# Editing a minibinder against a Bacteroidota thioredoxin

The target is a thioredoxin from Bacteroidota, possibly one domain of the full protein: MKQKMSILFVVFLLFVSCTKTESTEQVAQKNDVAKVTVYYFHGKQRCPTCVSIQQVAQSAVDTYFANNEDVRFVEVDFSVKKNDALAEKYEVAFSSLIIATADAYSDITDQAFALATSNPEQLKTIINQEVTKYLNQ

The starting design is a 63-residue minibinder: SIENLIKGKIKRVETIAKNLKNPEEVIEPAINITKYIAKKTGDKKIVLKVALELLKIIIKEFQ

Here is the predicted structure of the unmutated complex.
């Protein structure tokens, strides 16, 4: 009797785990409607500071907003034709770090270039502060 | 205004150049801004003027 109950309970847990795994795969696509998007725009040429900015910005989102469906990080290559409209929306001419909502955005590119290599923790703090500001609106 | 947009982009390069560890990293912003202005204006004289202003900034940073 006890063995039959344990087998039934284990089978039930396996079904829940499979369903949850499929839901996890859909979470990556749900982030396209996030309240706040951290955009890193880059061109074809990738300078060392440009690479550092991307790594720091990705890390900040992953650290401060892990599993927060209201926040996403999006890497955009502005040299690709399909991205022209998006880049134009934020007046992107070169590598740019943009924190955006549906109605507003902050361009923190100057701070990103100044801090990504020399003080990446301060850049992460700035990203955290700007995203949190927009989340509270 | 296109003139204000150009002025703003050039000024941003100047600001970024002062903060870069390696002055040669200014080359990426300069190339991409020149391409952006070429796309926006389609005017070879304006593009050449922008390229010369950006070159002045680059030379200043290598002194």
């Amino acid at each position: 009797m006890k063995q039959k109950m344990s087998i039934l309970f284990v089978v039930f847990l396996l079904f829940v785990s499979c369903t949850k795994t499929e839901s996890t795969e859909q979470v990556a696509q749900k982030n396209d409607v996030a309240k706040v998007t951290v955009y890193y725009f880059h061109g074809k040429q990738r300078c060392p500071t440009c690479v550092s900015i991307q790594q720091v910005a990705q890390s900040a989102v992953d650290t401060y907003f892990a599993n927060n469906e209201d926040v996403r990080f999006v890497e955009v290559d502005f040299s690709v034709k399909k991205n022209d409209a998006l880049a134009e929306k934020y007046e992107v001419a070169f590598s740019s770090l943009i924190i955006a909502t549906a109605d507003a955005y902050s361009d923190i590119t100057d701070q990103a270039f100044a801090l990504a290599t020399s003080n990446p923790e301060q850049l992460k703090t700035i990203i955290n502060q700007e995203v949190t500001k927009y989340l509270n609106q | 205004s296109i003139e204000n947009l150009i002025k703003g982009k050039i000024k941003r390069v100047e600001t970024i150049a002062k903060n870069l560890k390696n002055p040669e990293e200014v080359i990426e912003p300069a190339i991409n801004i020149t391409k952006y202005i070429a796309k926006k204006t389609g005017d070879k004289k304006i593009v050449l003027k922008v390229a010369l202003e950006l070159l002045k900034i680059i030379i200043k940073e290598f002194q």

The site centers on the target's Phe94, a loop residue, with Phe78 and Phe113 adding more aromatic surface. Around them lie Cys47, Pro48 and Thr49, and the acidic Glu88, Asp107 and Asp110. The binder meets this surface with its first two helices and the loop between them.

All structures and binding effects here are computed predictions, not laboratory measurements. Each trial makes one edit to the baseline, the best design so far.

## Helix 1 and the target's aspartates

Trial 1 is R12S. The binder's Arg12 rests against the target's Phe94 and forms salt bridges with Asp107 and Asp110. Predicted binding after the edit is essentially unchanged. Ser12 gives up those contacts but hydrogen-bonds to Asp110, which may be enough to compensate. The baseline keeps arginine.

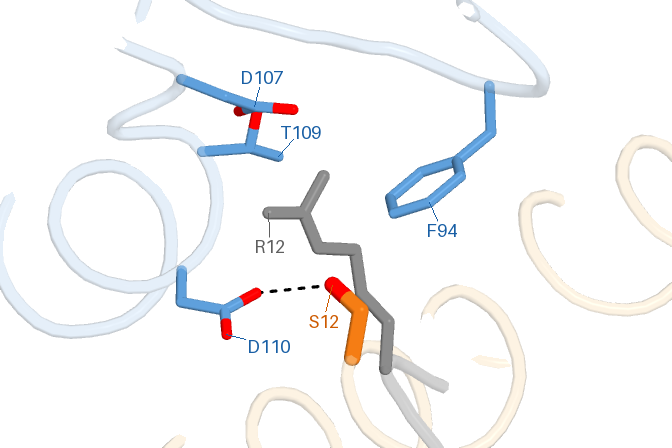
R12S beside the target's Phe94, Asp107 and Asp110, with the old side chain gray, the new one orange and target residues blue. Only one of the repeated predictions is pictured each time, with dashes for its possible hydrogen bonds; the discussion ignores those that don't recur across predictions.

Trial 2, R12K, swaps the same salt-bridging arginine for lysine. Introduced into the baseline, it produces no net change in modelled binding. Lys12 reproduces both the salt bridges and the Phe94 contact, so either positive side chain seems to serve. Arg12 stays.

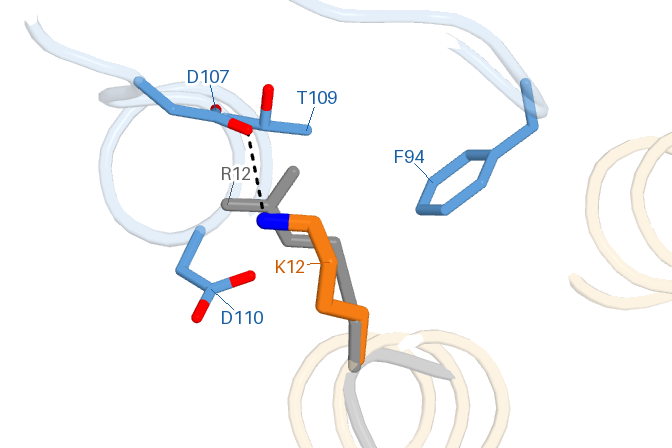
R12K near the target's Phe94, Asp107 and Asp110, with the old binder overlaid on the new pose.

## The aromatic center and its edge

Trial 3 is N32Y, on helix 2, where the binder's Asn32 touches the target's Phe78 and Phe94. For this variant, we'd expect stronger binding than the baseline's. Tyr32 meets the same residues, and its broad ring probably covers them better than a small polar amide can. Nearby contacts also rearrange, with the binder's Thr15 reaching the target's Asp110 and Arg12 leaving Phe94. N32Y joins the baseline.

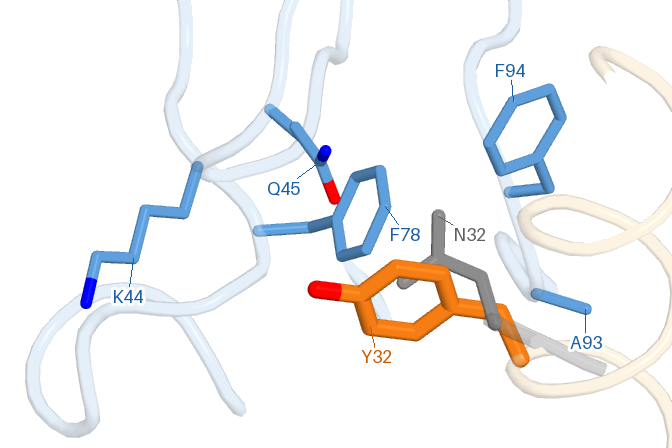
N32Y among the target's Lys44, Phe78, Ala93 and Phe94.

Trial 4 tries R12S in this new setting, where the binder's Arg12 bridges to the target's Asp107 and Asp110 and touches Thr109. The interface is predicted to become weaker. Ser12 hydrogen-bonds to Asp110 and touches Phe94, but the binder's Asn19, Glu28 and Tyr36 each lose a contact. Those losses may explain why a previously neutral edit is now rejected.

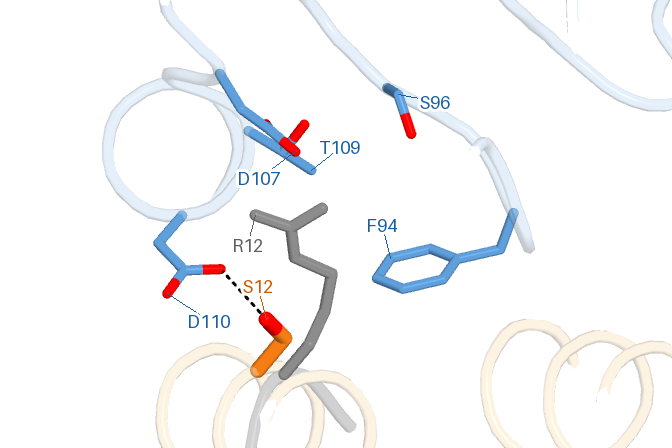
R12S with the target's Phe94, Asp107, Thr109 and Asp110.

Trial 5, R12A, trims that same arginine to a methyl group. A quick read of the prediction: it hurts binding badly. Ala12 touches the target's Phe94 but offers the aspartates neither a charge nor a hydrogen bond. Since serine costs less, a polar partner for Asp110 seems to matter. Arg12 remains.

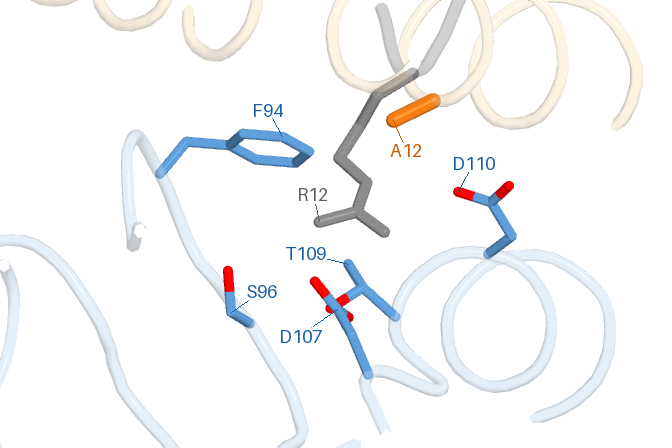
R12A with the target's Phe94, Asp107, Thr109 and Asp110.

Trial 6 is P29I. The binder's Pro29 sits in helix 2 against the target's Phe94. Computed binding after the edit is improved. Ile29 reaches Phe113 as well as Phe94, plausibly filling more of the hydrophobic space between them, and removing a proline may also steady the helix. The binder's Arg12 regains its Phe94 contact. The baseline now carries N32Y and P29I.

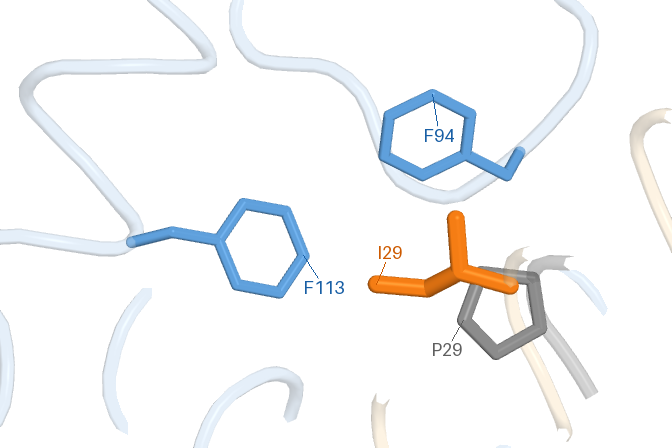
P29I beside the target's Phe94 and Phe113.

## Along helix 2

Trial 7, K40Q, edits the binder's Lys40, which forms a salt bridge with the target's Glu88. It produces a large loss in predicted binding. Gln40 only grazes Glu88, and the binder's neighboring Lys39 loses its salt bridge to the target's Asp84. Losing both links together might be the cost, though the contacts alone don't establish that. Lys40 stays.

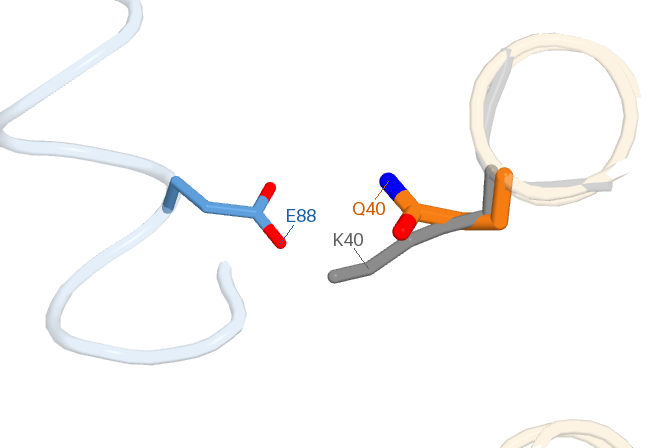
K40Q near the target's Glu88, with the old binder overlaid on the new pose.

Trial 8, Y32F, removes the hydroxyl from the binder's Tyr32, the ring lying against the target's Phe78 and Phe94. We'd expect weaker binding than the baseline's. Phe32 keeps those contacts and adds Gly43, so the contacts don't explain the drop. The hydroxyl may suit the neighboring loop or the solvent, and tyrosine is retained.

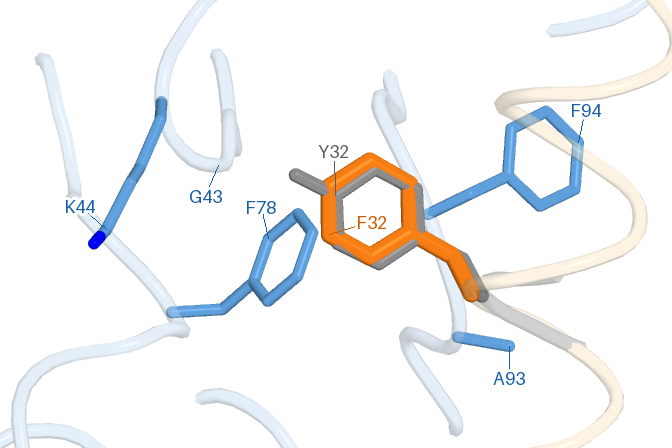
Y32F among the target's Gly43, Lys44, Phe78, Ala93 and Phe94.

Trial 9 is E25D. The binder's Glu25 touches the target's Cys47 and Pro48 and hydrogen-bonds to Thr49. Under this edit, the modelled interface becomes much weaker. Asp25 keeps Cys47 and the hydrogen bond but misses Pro48, while the binder's Leu20 loses touch with Thr49. The charge is the same, so reach is the likely problem. The edit is dropped.

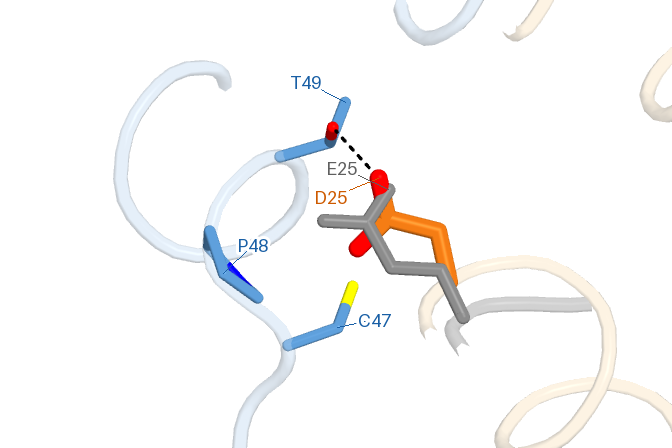
E25D beside the target's Cys47, Pro48 and Thr49.

Trial 10, E25L, replaces that hydrogen-bonding glutamate with a hydrophobic side chain. In the model, it seems to hurt binding. Leu25 lies against the target's Thr49 and Phe113 without a hydrogen bond, and the binder's Leu20 loses contact with both. The new leucine may simply displace an existing one, perhaps recovering only part of what is lost. Glu25 stays.

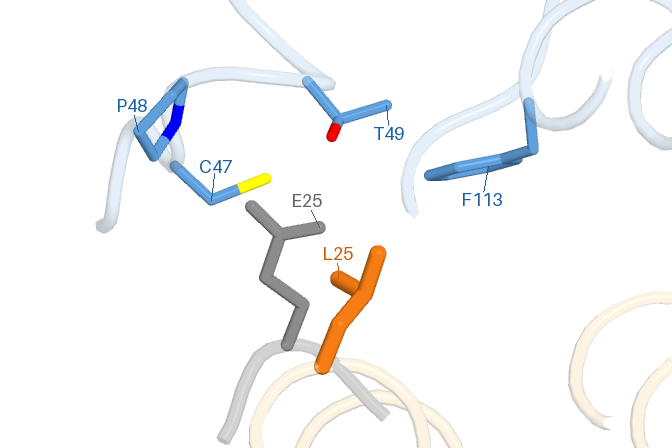
E25L with the target's Cys47, Pro48, Thr49 and Phe113.

Trial 11 is I29K, at the binder residue spanning the target's Phe94 and Phe113. Predicted binding is sharply reduced. Lys29 still touches both rings, but it brings a charge into a hydrophobic spot, where shedding water is probably expensive. The same neighbors can make very different interactions. Ile29 is kept.

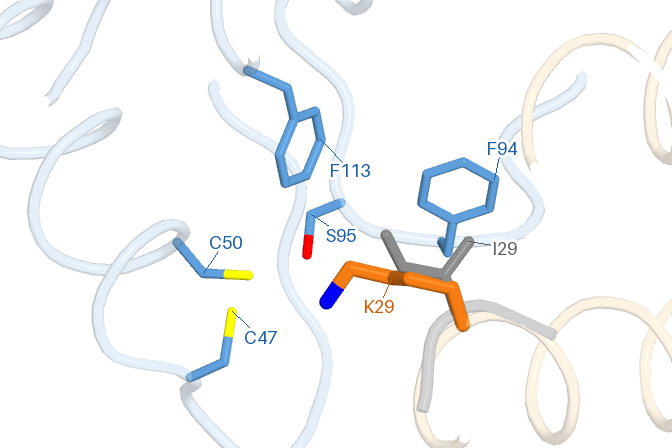
I29K with the target's Cys47, Cys50, Phe94, Ser95 and Phe113.

## Around the target's Asp110, Phe113 and Thr49

Trial 12 applies R12S with both Tyr32 and Ile29 in place. Here the binder's Arg12 lies against the target's Phe94 and Asp110 and forms salt bridges with Asp107 and Asp110. The edit produces a gain in computed binding. Ser12 hydrogen-bonds to Asp110, while the binder's Tyr36 gains the target's Glu91 and Lys39 loses its bridge to Asp84.

This one edit has now been neutral, harmful and helpful in different baselines. Perhaps a compact side chain lets the binder settle better once Ile29 is present, but the contacts leave the cause open. R12S joins the baseline.

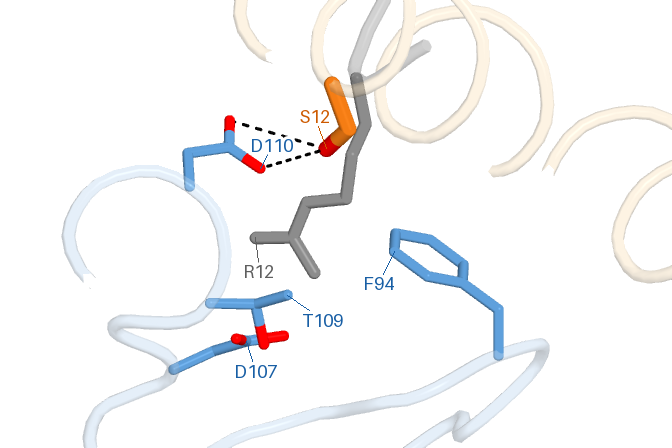
R12S beside the target's Phe94, Asp107, Thr109 and Asp110.

Trial 13 is I16Y. The binder's Ile16, on helix 1, nestles against the target's Phe94 and Phe113. We'd expect this variant to bind far more weakly than the baseline. Tyr16 keeps both contacts and even adds a hydrogen bond to Asp110. The larger ring may crowd a space that isoleucine already fills well, so Ile16 stays.

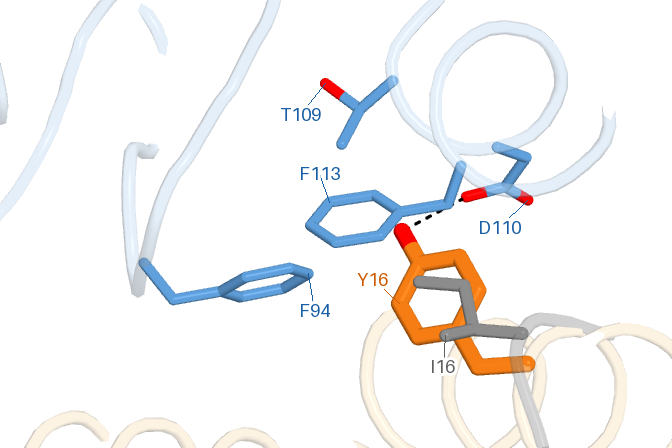
I16Y among the target's Phe94, Thr109, Asp110 and Phe113.

Trial 14, E25K, reverses the charge of the binder's Glu25, which now touches the target's Cys47 and hydrogen-bonds to Thr49. The interface is predicted to become much weaker. Lys25 keeps only the Cys47 contact and is rejected. Taken with aspartate and leucine, this suggests the spot needs both a hydrogen-bond acceptor and glutamate's length.

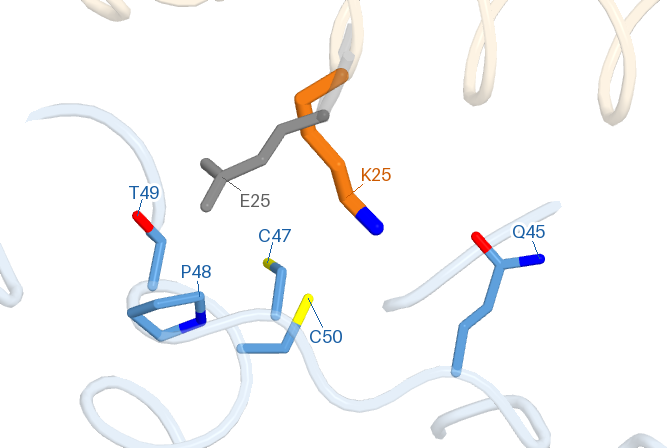
E25K near the target's Gln45, Cys47, Pro48, Thr49 and Cys50.

Trial 15 is N19Y, on helix 1, where the binder's Asn19 touches the target's Ala114. In the model, it seems binding-neutral. Tyr19 also touches just Ala114, so the ring apparently finds little extra surface to cover. The baseline keeps asparagine.

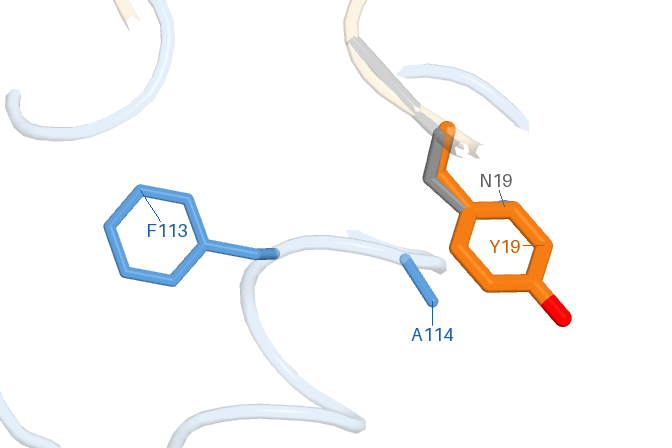
N19Y beside the target's Phe113 and Ala114.

## Helix contacts from the target's Glu88 to Phe94

Trial 16, K40E, reverses the charge of the binder's Lys40, the salt-bridge partner of the target's Glu88. Predicted binding is about the same. Glu40 puts a like charge near Glu88, yet the expected penalty doesn't appear. The salt bridge seems to contribute little in this baseline, which makes the earlier K40Q result hard to blame on that bridge alone. Lys40 stays.

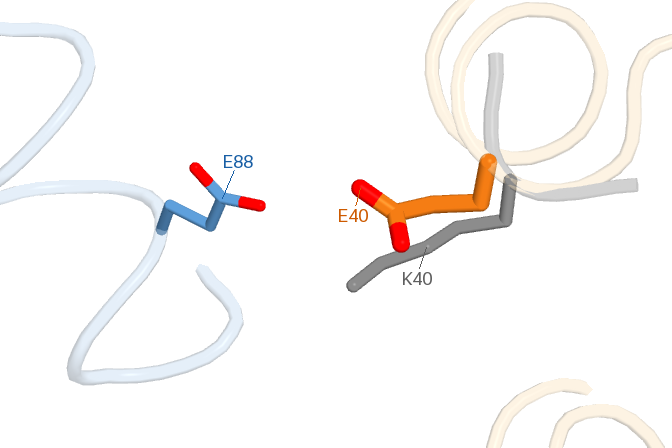
K40E near the target's Glu88.

Trial 17, Y32V, shrinks the binder's ring that covers the target's Phe78 and Phe94. It produces a large loss in modelled binding. Val32 reaches only Phe94, and the pose shifts, bringing the binder's Ile31, Lys35 and Leu55 against the target's hydrophobic N-terminal stretch at Phe9 and Phe15. Tyr32 appears to help hold the binder in position, and it is kept.

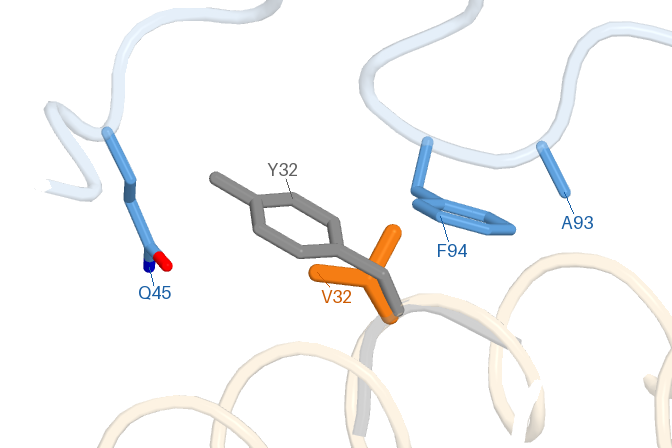
Y32V near the target's Gln45, Ala93 and Phe94, with the old binder overlaid on the new pose.

Trial 18 is S12I, replacing the binder's serine that hydrogen-bonds to the target's Asp110. We'd expect much weaker binding than the baseline's. Ile12 touches Phe94 but has no polar group for Asp110. As with alanine, hydrophobic contact seems a poor trade for that interaction. Ser12 remains.

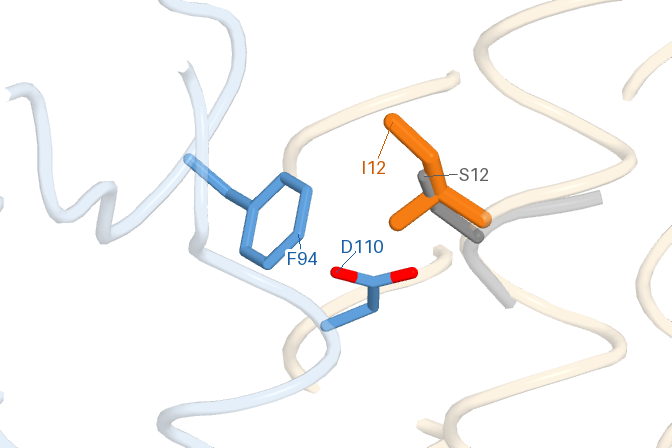
S12I with the target's Phe94 and Asp110.

Trial 19, K40M, replaces the binder's lysine opposite the target's Glu88 with an uncharged chain of similar length. The modelled interface becomes neither stronger nor weaker. Met40 makes no lasting contact with the target, again suggesting that this salt bridge is dispensable here. The baseline is unchanged.

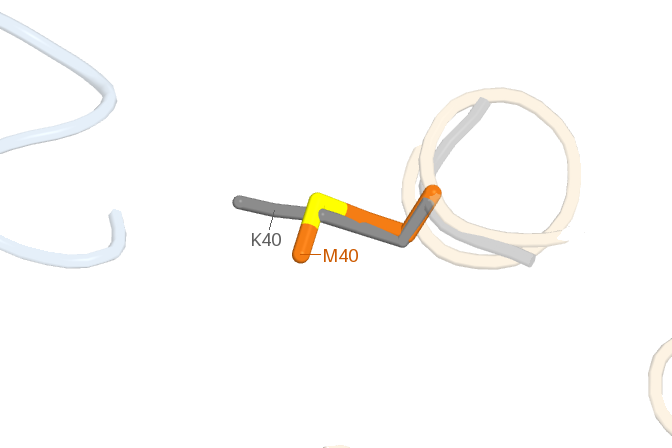
K40M, with the old binder overlaid on the new pose and no target residue close enough to draw.

## What the target wants

The best design overall comes from trial 12 and carries R12S, P29I and N32Y: SIENLIKGKIKSVETIAKNLKNPEEVIEIAIYITKYIAKKTGDKKIVLKVALELLKIIIKEFQ

It is predicted to bind far better than the starting design, and its interface is modelled with confidence.

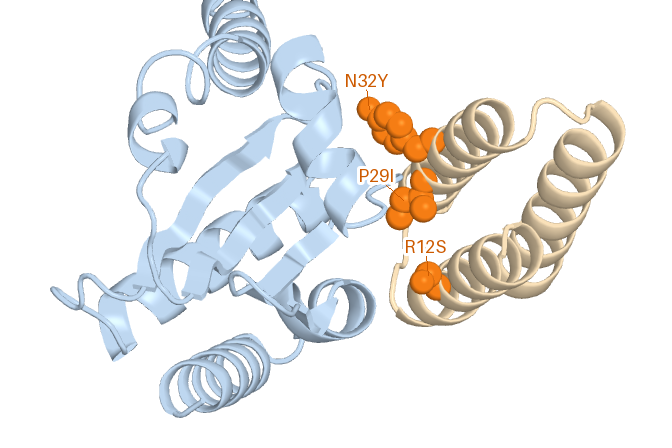
The whole final complex, with the target pale blue, the binder pale orange and side chains that differ from the start as orange spheres.

The predictions favor a snug hydrophobic cover over the target's Phe94. On the binder, that means isoleucines at 16 and 29, which also reach the target's Phe113, and tyrosine at 32, which also reaches Phe78. The binder's Leu20, Ile33 and Tyr36 extend this surface, though they were never edited.

Around that core, the predictions favor glutamate at binder position 25 for the target's Thr49, and a polar partner for Asp110 at position 12, with serine preferred once Ile29 and Tyr32 are present. Position 19 tolerates tyrosine. Position 40 accepts glutamate or methionine in the final design, although glutamine fared poorly in an earlier baseline.

They argue against a charge at 29, a bulky ring at 16, a smaller or hydroxyl-free side chain at 32, a nonpolar residue at 12, and a shorter, hydrophobic or positive one at 25.